# Side-chain substitutions in a minibinder against a DUF3617 family protein

The target was a DUF3617 family protein from Alphaproteobacteria: MRRVLKLVAMVSAGAAVGLPAAAQAPELAMLGTLDKGAWTARIRPDGPTVRLCVRSGQEFIQMRHRQLNCDRFVVDDRAGEVTVQYTCRGHGYGRTSIRREGNRLVQIRSQGTEDGKPFSIDAEARYAGSC

The starting design was a 93-residue minibinder: GKITRIIIWLEPLDEDDKKKKVKLAAAVERDEKGKIIKLDIYNAKKLDIKQIIKKADEAAKKAKKEGKRLGTKKFRDKKSGKEYKLEVVIVED

In silico complex, binder last:
């Protein structure tokens, strides 16, 4: 009599996305200190307001090219300010700096080209509650 | 052929901290023989673009030898007399 039905442990562990580095500061660690939820970015001087749902803080990197999965390169990674260059093959590129003024307040500067047209964004983003 | 692209960013070093804004200066595309086939100039119209491209190429070559995608170099722009930090990003297709 063999009861050989071993439940192989189901690896229902999701994507590797969100698994933190255990003992060392992860890349772009400052962004991880930002409160999770809905944020409102106000584009200067009289530009529109953009709402973002923030999970990792990396959502601020591509304020343009928002739905594109682009190649990213960390230019500078300081405790108070990070800078990321990204390229979206065939759709342009950007360089985004994010300066932390608190866990609920950041200053964002992003420049680049989007489909052949230059852009320049200077924005203040504030935590605004739940998504 | 393989087309190579560099993206050139400039940070003015002669300004105070609030005016030290990095700006997109130019993008250069070259064919496999090294010939410039596209040159886009943005925030560098009053600068010495030939000098900027030369400095960017030097920084990109050094970065590539080091296995890096970002090159940097400080220089004084001959046309404006102002000092800049150049960042060049190498984009491979």
């Amino acid at each position: 009599m063999r009861r050989v039905l071993k439940l192989v442990a189901m690896v229902s562990a999701g994507a590797a996305v969100g698994l933190p580095a255990a003992a060392q500061a992860p890349e772009l660690a400052m962004l991880g200190t930002l409160d999770k939820g809905a944020w409102t970015a106000r584009i200067r001087p009289d530009g529109p307001t953009v709402r973002l749902c923030v999970r990792s803080g990396q959502e601020f990197i591509q304020m343009r090219h928002r739905q594109l999965n682009c190649d990213r390169f960390v230019v500078d990674d300081r405790a108070g300010e990070v800078t990321v260059q990204y390229t979206c093959r065939g759709h342009g590129y950007g360089r985004t700096s994010i300066r932390r003024e608190g866990n609920r307040l950041v200053q964002i500067r992003s420049q680049g080209t989007e489909d052949g047209k230059p852009f320049s964004i200077d924005a203040e983003a504030r935590y605004a509650g739940s998504c | 052929g393989k087309i190579t692209r560099i993206i050139i960013w400039l940070e003015p070093l002669d300004e105070d901290d609030k005016k030290k804004k990095v700006k997109l200066a130019a993008a250069v595309e070259r064919d496999e023989k090294g010939k410039i086939i596209k040159l886009d100039i943005y925030n560098a119209k009053k600068l010495d673009i030939k000098q900027i491209i030369k400095k960017a190429d030097e920084a990109a070559k050094k970065a590539k030898k080091e296995g890096k995608r970002l090159g940097t170099k400080k220089f004084r722009d001959k046309k404006s007399g102002k000092e800049y930090k150049l960042e060049v990003v190498i984009v491979e297709d």

The site lay mostly on the target's strands, where the rings of Phe73 and Tyr93 sat among polar residues such as Asp71, Gln85, Arg95 and Gln111. All structures and effects on binding described here were predicted by computer, and none was measured in a laboratory. Each mutant was made from the best design so far, called the template.

## Ile7Trp and Asn43Gln

Binder Ile7, in strand 1, rested against target Tyr93, while loop residue Asn43 only grazed target Gln111. In the prediction, this mutant seemed to bind far less strongly than the template.

No reliable pose emerged. Tryptophan may have been too bulky for the space beside target Tyr93, though its effect could not be separated from that of Asn43Gln.

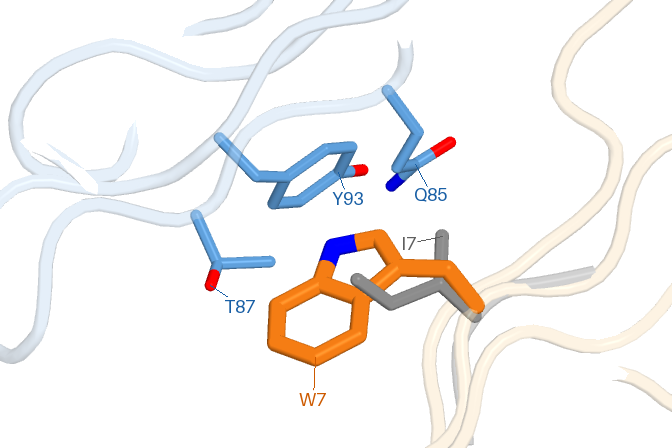
Ile7Trp near target Gln85, Thr87 and Tyr93, with the old side chain gray, the new one orange and target residues blue. In every panel, a dashed line is a polar contact in that particular model; the discussion ignores those that don't recur across predictions.

## Arg69Phe and Glu87Met

Arg69, in a binder loop, formed a salt bridge with target Asp71 and lay against target Phe73. Binder Glu87, in strand 5, paired with target Arg95. After these substitutions, the binder was expected to bind much more loosely.

The complex could not be modelled with confidence. Two complementary charges had been removed together, which plausibly left too little to orient the binder.

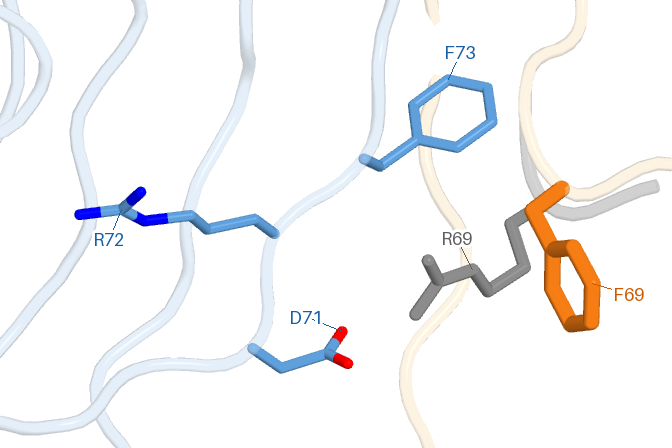
Arg69Phe, laid onto the earlier pose, with target Asp71, Arg72 and Phe73.

## Leu24Ile and Asp93Gly

The binder's loop residue Leu24 touched target Tyr93 and Gly112 and made a backbone hydrogen bond to target Gln111. Its terminal Asp93 brushed target Arg89. Computed against the template, the outcome was strongly negative for binding.

Ile24 met target Gly112 and Thr113 but lost the ring contact and the hydrogen bond, and Gly93 held no steady contact. Binder Ala27 picked up target Tyr93, however, so the contacts did not readily explain so large a drop.

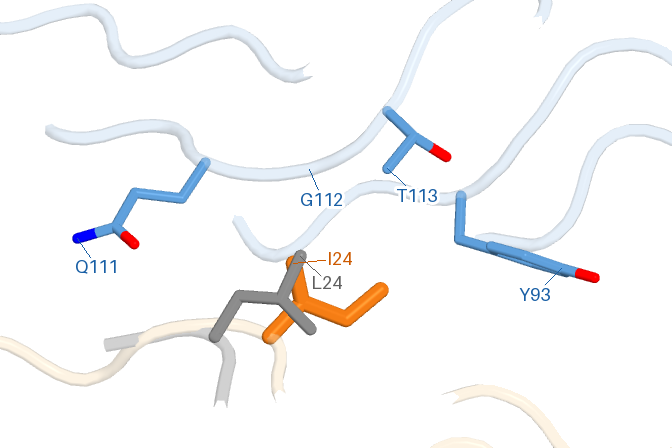
Leu24Ile with target Tyr93, Gln111, Gly112 and Thr113.

## Arg69Asp and Leu70Phe

Binder Arg69 and its strand 4 neighbor Leu70 both leaned on target Phe73, and the arginine also paired with target Asp71. Following these substitutions, the binder was predicted to hold the target far less tightly.

Asp69 made no lasting contact, Phe70 moved to target Val75, and binder Leu24 lost its backbone hydrogen bond. Repulsion between the new aspartate and target Asp71 probably contributed, as may the loss of packing on target Phe73.

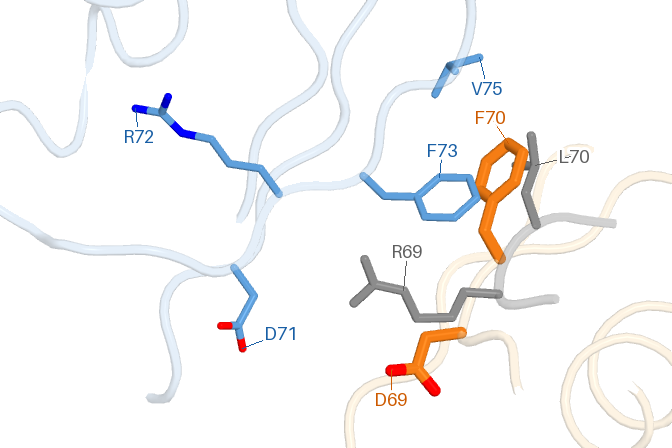
Leu70Phe and Arg69Asp with target Asp71, Phe73 and Val75.

## Arg5Lys and Leu24Thr

Binder Arg5, in strand 1, had no steady partner, whereas Leu24 engaged target Tyr93, Gln111 and Gly112. Predicted binding after these substitutions was tentatively improved, and the mutant became the template.

The pose shifted. Lys5 just reached target Thr87, and Thr24 had no stable contact. Binder Lys21 gained a salt bridge with target Asp122 and a backbone hydrogen bond to target Arg109, and binder Ile7 reached target Gln85, although binder Trp9 let go of target Gln85 and Tyr93. The benefit probably came from this reseating more than from either new side chain directly.

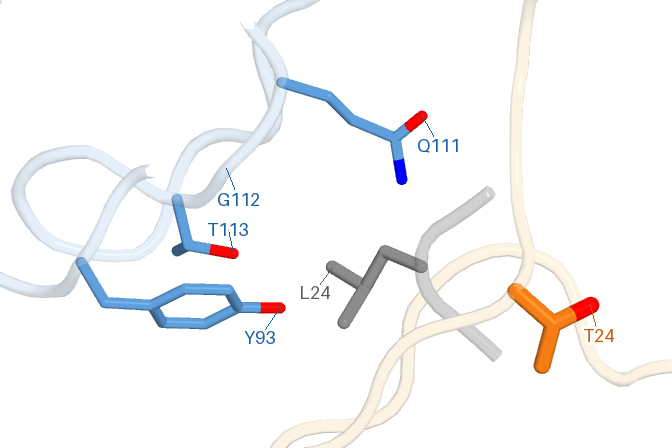
Leu24Thr with target Tyr93, Gln111, Gly112 and Thr113.

## Glu87Ser and Val91Ala

In binder strand 5, Glu87 bridged to target Arg95 and Val91 sat against target Thr87. As modelled, the mutant appeared to bind much less strongly than the template.

It adopted a different pose, with Ser87 skimming target Tyr93 and Ala91 making a backbone hydrogen bond to target Gln111. Shortening two side chains on one strand may have removed the support for the earlier arrangement.

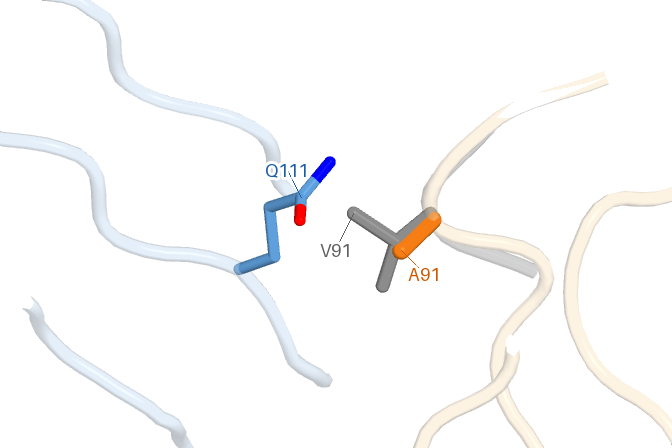
Val91Ala with target Gln111, the old binder laid onto the new pose.

## Trp9Thr and Val22Tyr

Binder Trp9, in strand 1, lay against target Arg95 and Gln111, and loop residue Val22 lightly touched target Arg109, Gln111 and Ser120. After the change, the prediction pointed to far looser binding.

No dependable pose was found. Threonine could not have covered the same surface as an indole ring, a likely cause, although the larger Tyr22 may also have interfered.

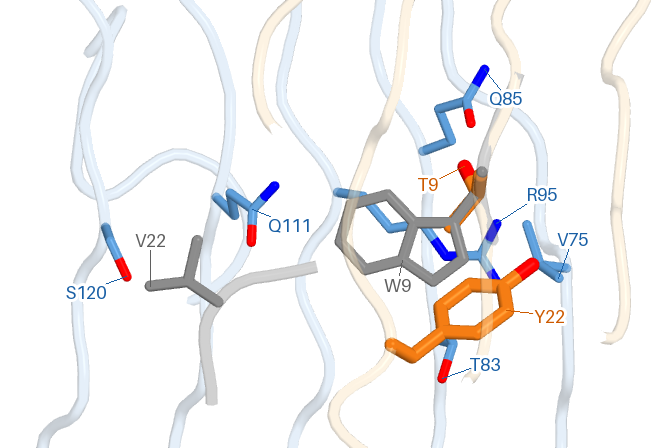
Val22Tyr and Trp9Thr, laid onto the earlier pose, with target Gln85, Arg95, Gln111 and Ser120.

## Ala25Phe and Ala26Leu

Both alanines, in binder strand 2, only just reached target Tyr93, and Ala25 also grazed target Gln111. The computed outcome against the template was positive for binding, and both substitutions were carried forward.

Phe25 spread over target Tyr93, Gly112 and Thr113, while Leu26 made no steady contact. Binder Trp9 regained target Tyr93 and its hydrogen bond to target Gln85, and binder Leu70 reached target Val75, though binder Glu92 lost a salt bridge with target Arg89. The missing side chain at the glycine probably left room for a flat ring, but Phe25 was never tested without Leu26.

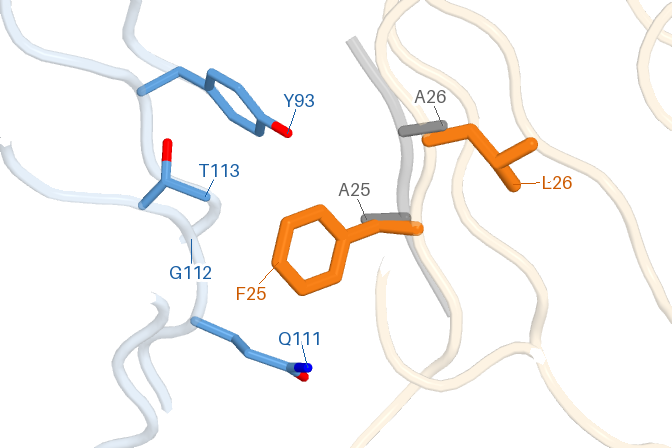
Ala25Phe and Ala26Leu with target Tyr93, Gln111, Gly112 and Thr113.

## Lys21Asn and Glu87Trp

The binder's loop residue Lys21 formed a salt bridge with target Asp122, as Glu87 did with target Arg95. Following these substitutions, the binder was expected to bind far less tightly.

Its placement was too uncertain to assign contacts. Losing both charge pairs while adding a bulky ring to strand 5 was a plausible explanation.

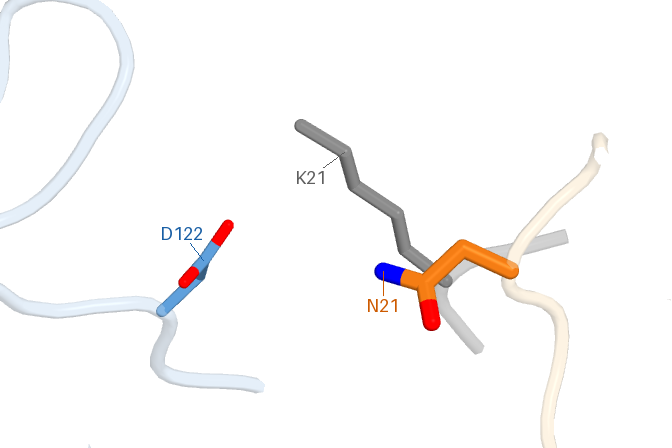
Lys21Asn, laid onto the earlier pose, with target Asp122.

## Trp9His and Lys23Thr

Binder Trp9 hydrogen-bonded to target Gln85 and covered target Tyr93, Arg95 and Gln111. Loop residue Lys23 made a backbone hydrogen bond to target Gln111. Modelled binding afterward was tentatively reduced, by a wide margin.

His9 kept only target Arg95, Thr23 touched target Gln111 without the hydrogen bond, and binder Ala27 came off target Tyr93. The smaller ring apparently could not span the patch, and the lost backbone bond may have added to the cost.

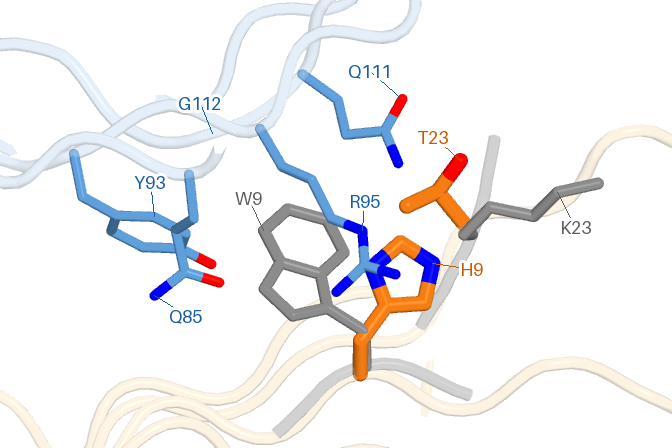
Trp9His and Lys23Thr with target Gln85, Tyr93, Arg95 and Gln111.

## Ala27Ile and Arg69Ala

Binder Ala27, in strand 2, rested on target Tyr93, and Arg69 still engaged target Asp71 and Phe73. It seemed from the prediction that this mutant bound far less strongly than the template.

Both new residues kept their aromatic partners, but the salt bridge was gone. That made the missing charge the likelier cause, without ruling out crowding by Ile27.

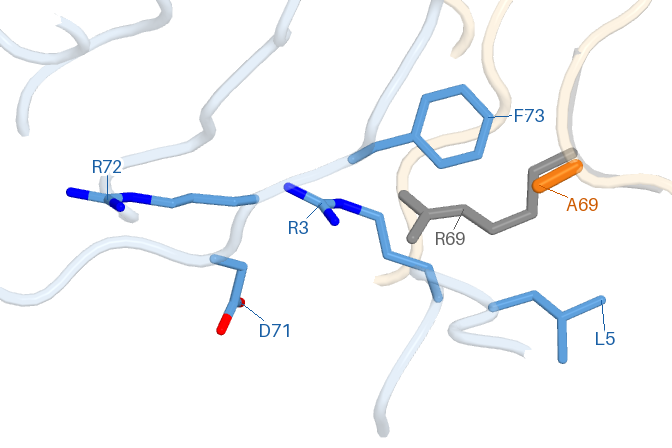
Arg69Ala with target Asp71, Arg72 and Phe73.

## Lys5Thr and Arg69Thr

Binder Lys5 had only a glancing contact with target Thr87, while Arg69 held target Asp71 and Phe73. After these substitutions, the binder was predicted to bind much more loosely.

Thr5 had no steady partner, and Thr69 retained only target Phe73. As with alanine, this suggested that touching the ring could not make up for losing the charge pair.

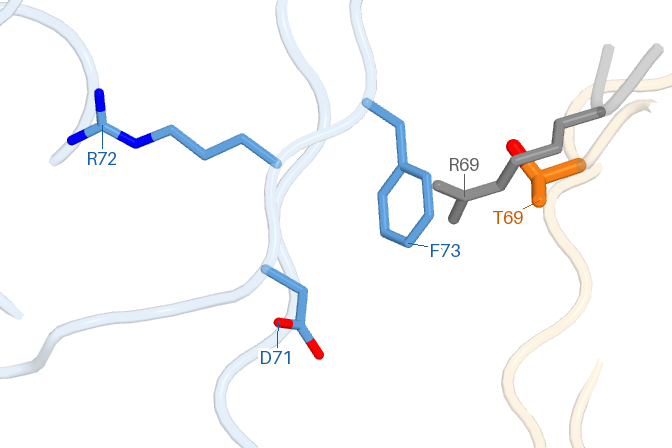
Arg69Thr with target Asp71, Arg72 and Phe73.

## Trp9Leu and Arg69Gln

Binder Trp9 contacted target Gln85, Tyr93, Arg95 and Gln111, and Arg69 contacted target Asp71 and Phe73. Computed against the template, the result was heavily negative for binding.

No trustworthy pose remained. Leucine lacked the indole's breadth and hydrogen-bond donor, and glutamine lacked the charge, so two anchors were probably weakened at once.

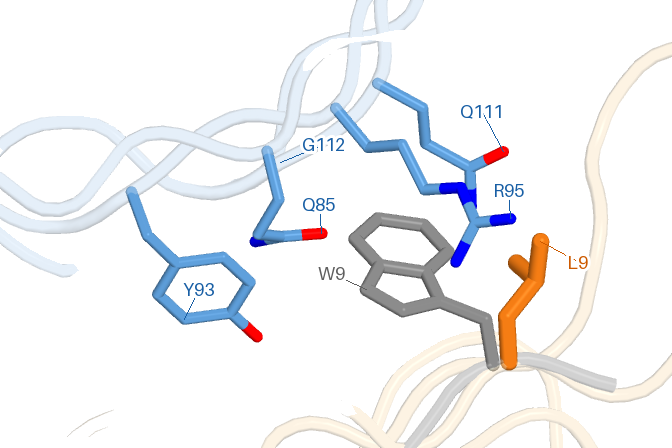
Trp9Leu with target Gln85, Tyr93, Arg95 and Gln111.

## Glu87Gln and Val89Met

In binder strand 5, Glu87 paired with target Arg95, and Val89 sat against target Phe73 and Gln85. Following the change, the binder was expected to bind less tightly, and the template was kept.

Gln87 replaced the salt bridge with a hydrogen bond, and Met89 additionally reached target Tyr86 and Thr87. Binder Trp9 and Glu11 gained packing, but Trp9 lost its hydrogen bond and binder Val91 left target Thr87. Methionine may have displaced its neighbors, though these mixed changes gave no clear explanation.

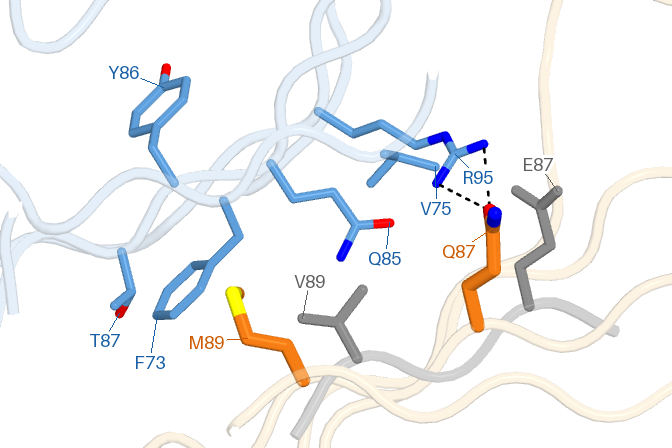
Val89Met and Glu87Gln with target Phe73, Gln85, Tyr86, Thr87 and Arg95.

## Lys23Leu and Glu87Thr

Binder Lys23 made its backbone hydrogen bond to target Gln111, and Glu87 its salt bridge with target Arg95. Predicted binding after these substitutions was tentatively improved, making this the new template.

Leu23 kept the backbone bond and settled against target Arg95 and Gln111, while binder Thr87 hydrogen-bonded to target Gln85. Binder Trp9 traded its hydrogen bond for packing against target Gln85, Gly94 and Gly112, and binder Ile7 and Val89 lost contact with that glutamine. Leucine probably suited the arginine's aliphatic stem better than a like-charged lysine, which together with the new hydrogen bond may have outweighed the lost salt bridge.

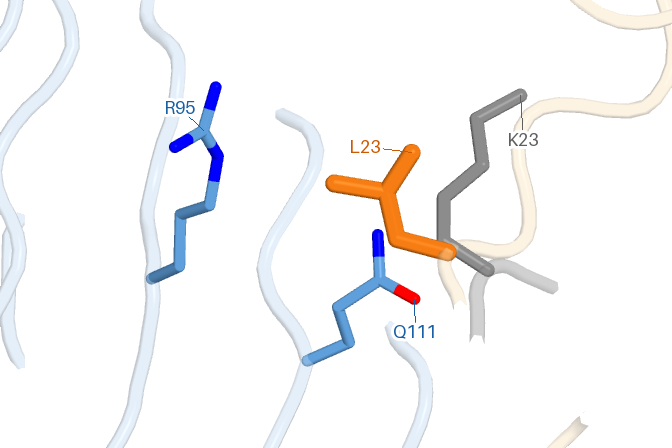
Lys23Leu with target Arg95 and Gln111.

## Leu23Gln and Val89Tyr

Binder Leu23 lay against target Arg95 and Gln111, and Val89 against target Phe73. As modelled, the mutant seemed to bind far less strongly than the template.

It had no reliable pose. Glutamine may have weakened the nonpolar packing, or tyrosine may have been too large for the valine's place.

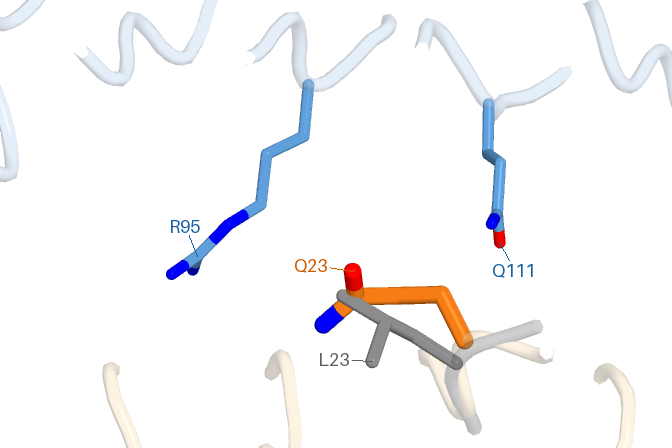
Leu23Gln with target Arg95 and Gln111.

## What the predictions favored

The best design carried Arg5Lys, Lys23Leu, Leu24Thr, Ala25Phe, Ala26Leu and Glu87Thr. It had a confidently modelled interface and was predicted to bind far better than the start.

Its sequence was: GKITKIIIWLEPLDEDDKKKKVLTFLAVERDEKGKIIKLDIYNAKKLDIKQIIKKADEAAKKAKKEGKRLGTKKFRDKKSGKEYKLTVVIVED

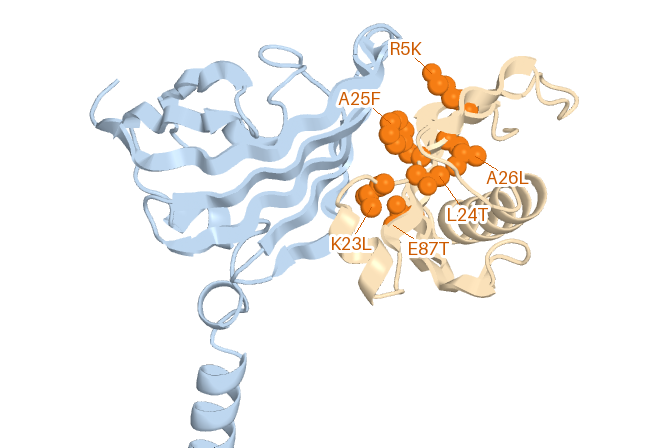
The whole final complex, with the target pale blue, the binder pale orange and side chains that differ from the start as orange spheres.

Because substitutions always came in pairs, the preference at any one position remained an inference. The predictions favored aromatic cover around target Tyr93 and Gly112, supplied by binder Trp9 and Phe25 and flanked by the smaller Ile7 and Ala27. They also favored nonpolar Leu23 against target Arg95, with its backbone bonded to target Gln111, combined with the short, polar binder Thr87 facing target Gln85. Binder Tyr42 lay on target Thr113 and Pro118 but was never varied.

Among the charges, binder Arg69 opposite target Asp71 had the strongest support, since every mutant replacing it fared far worse. Binder Lys21 opposite target Asp122 had less, and the salt bridge from binder Glu87 was dispensable in one combination. The predictions argued against shrinking binder Trp9, removing the positive charge at position 69, or putting bulkier side chains at binder positions 7, 70 and 89.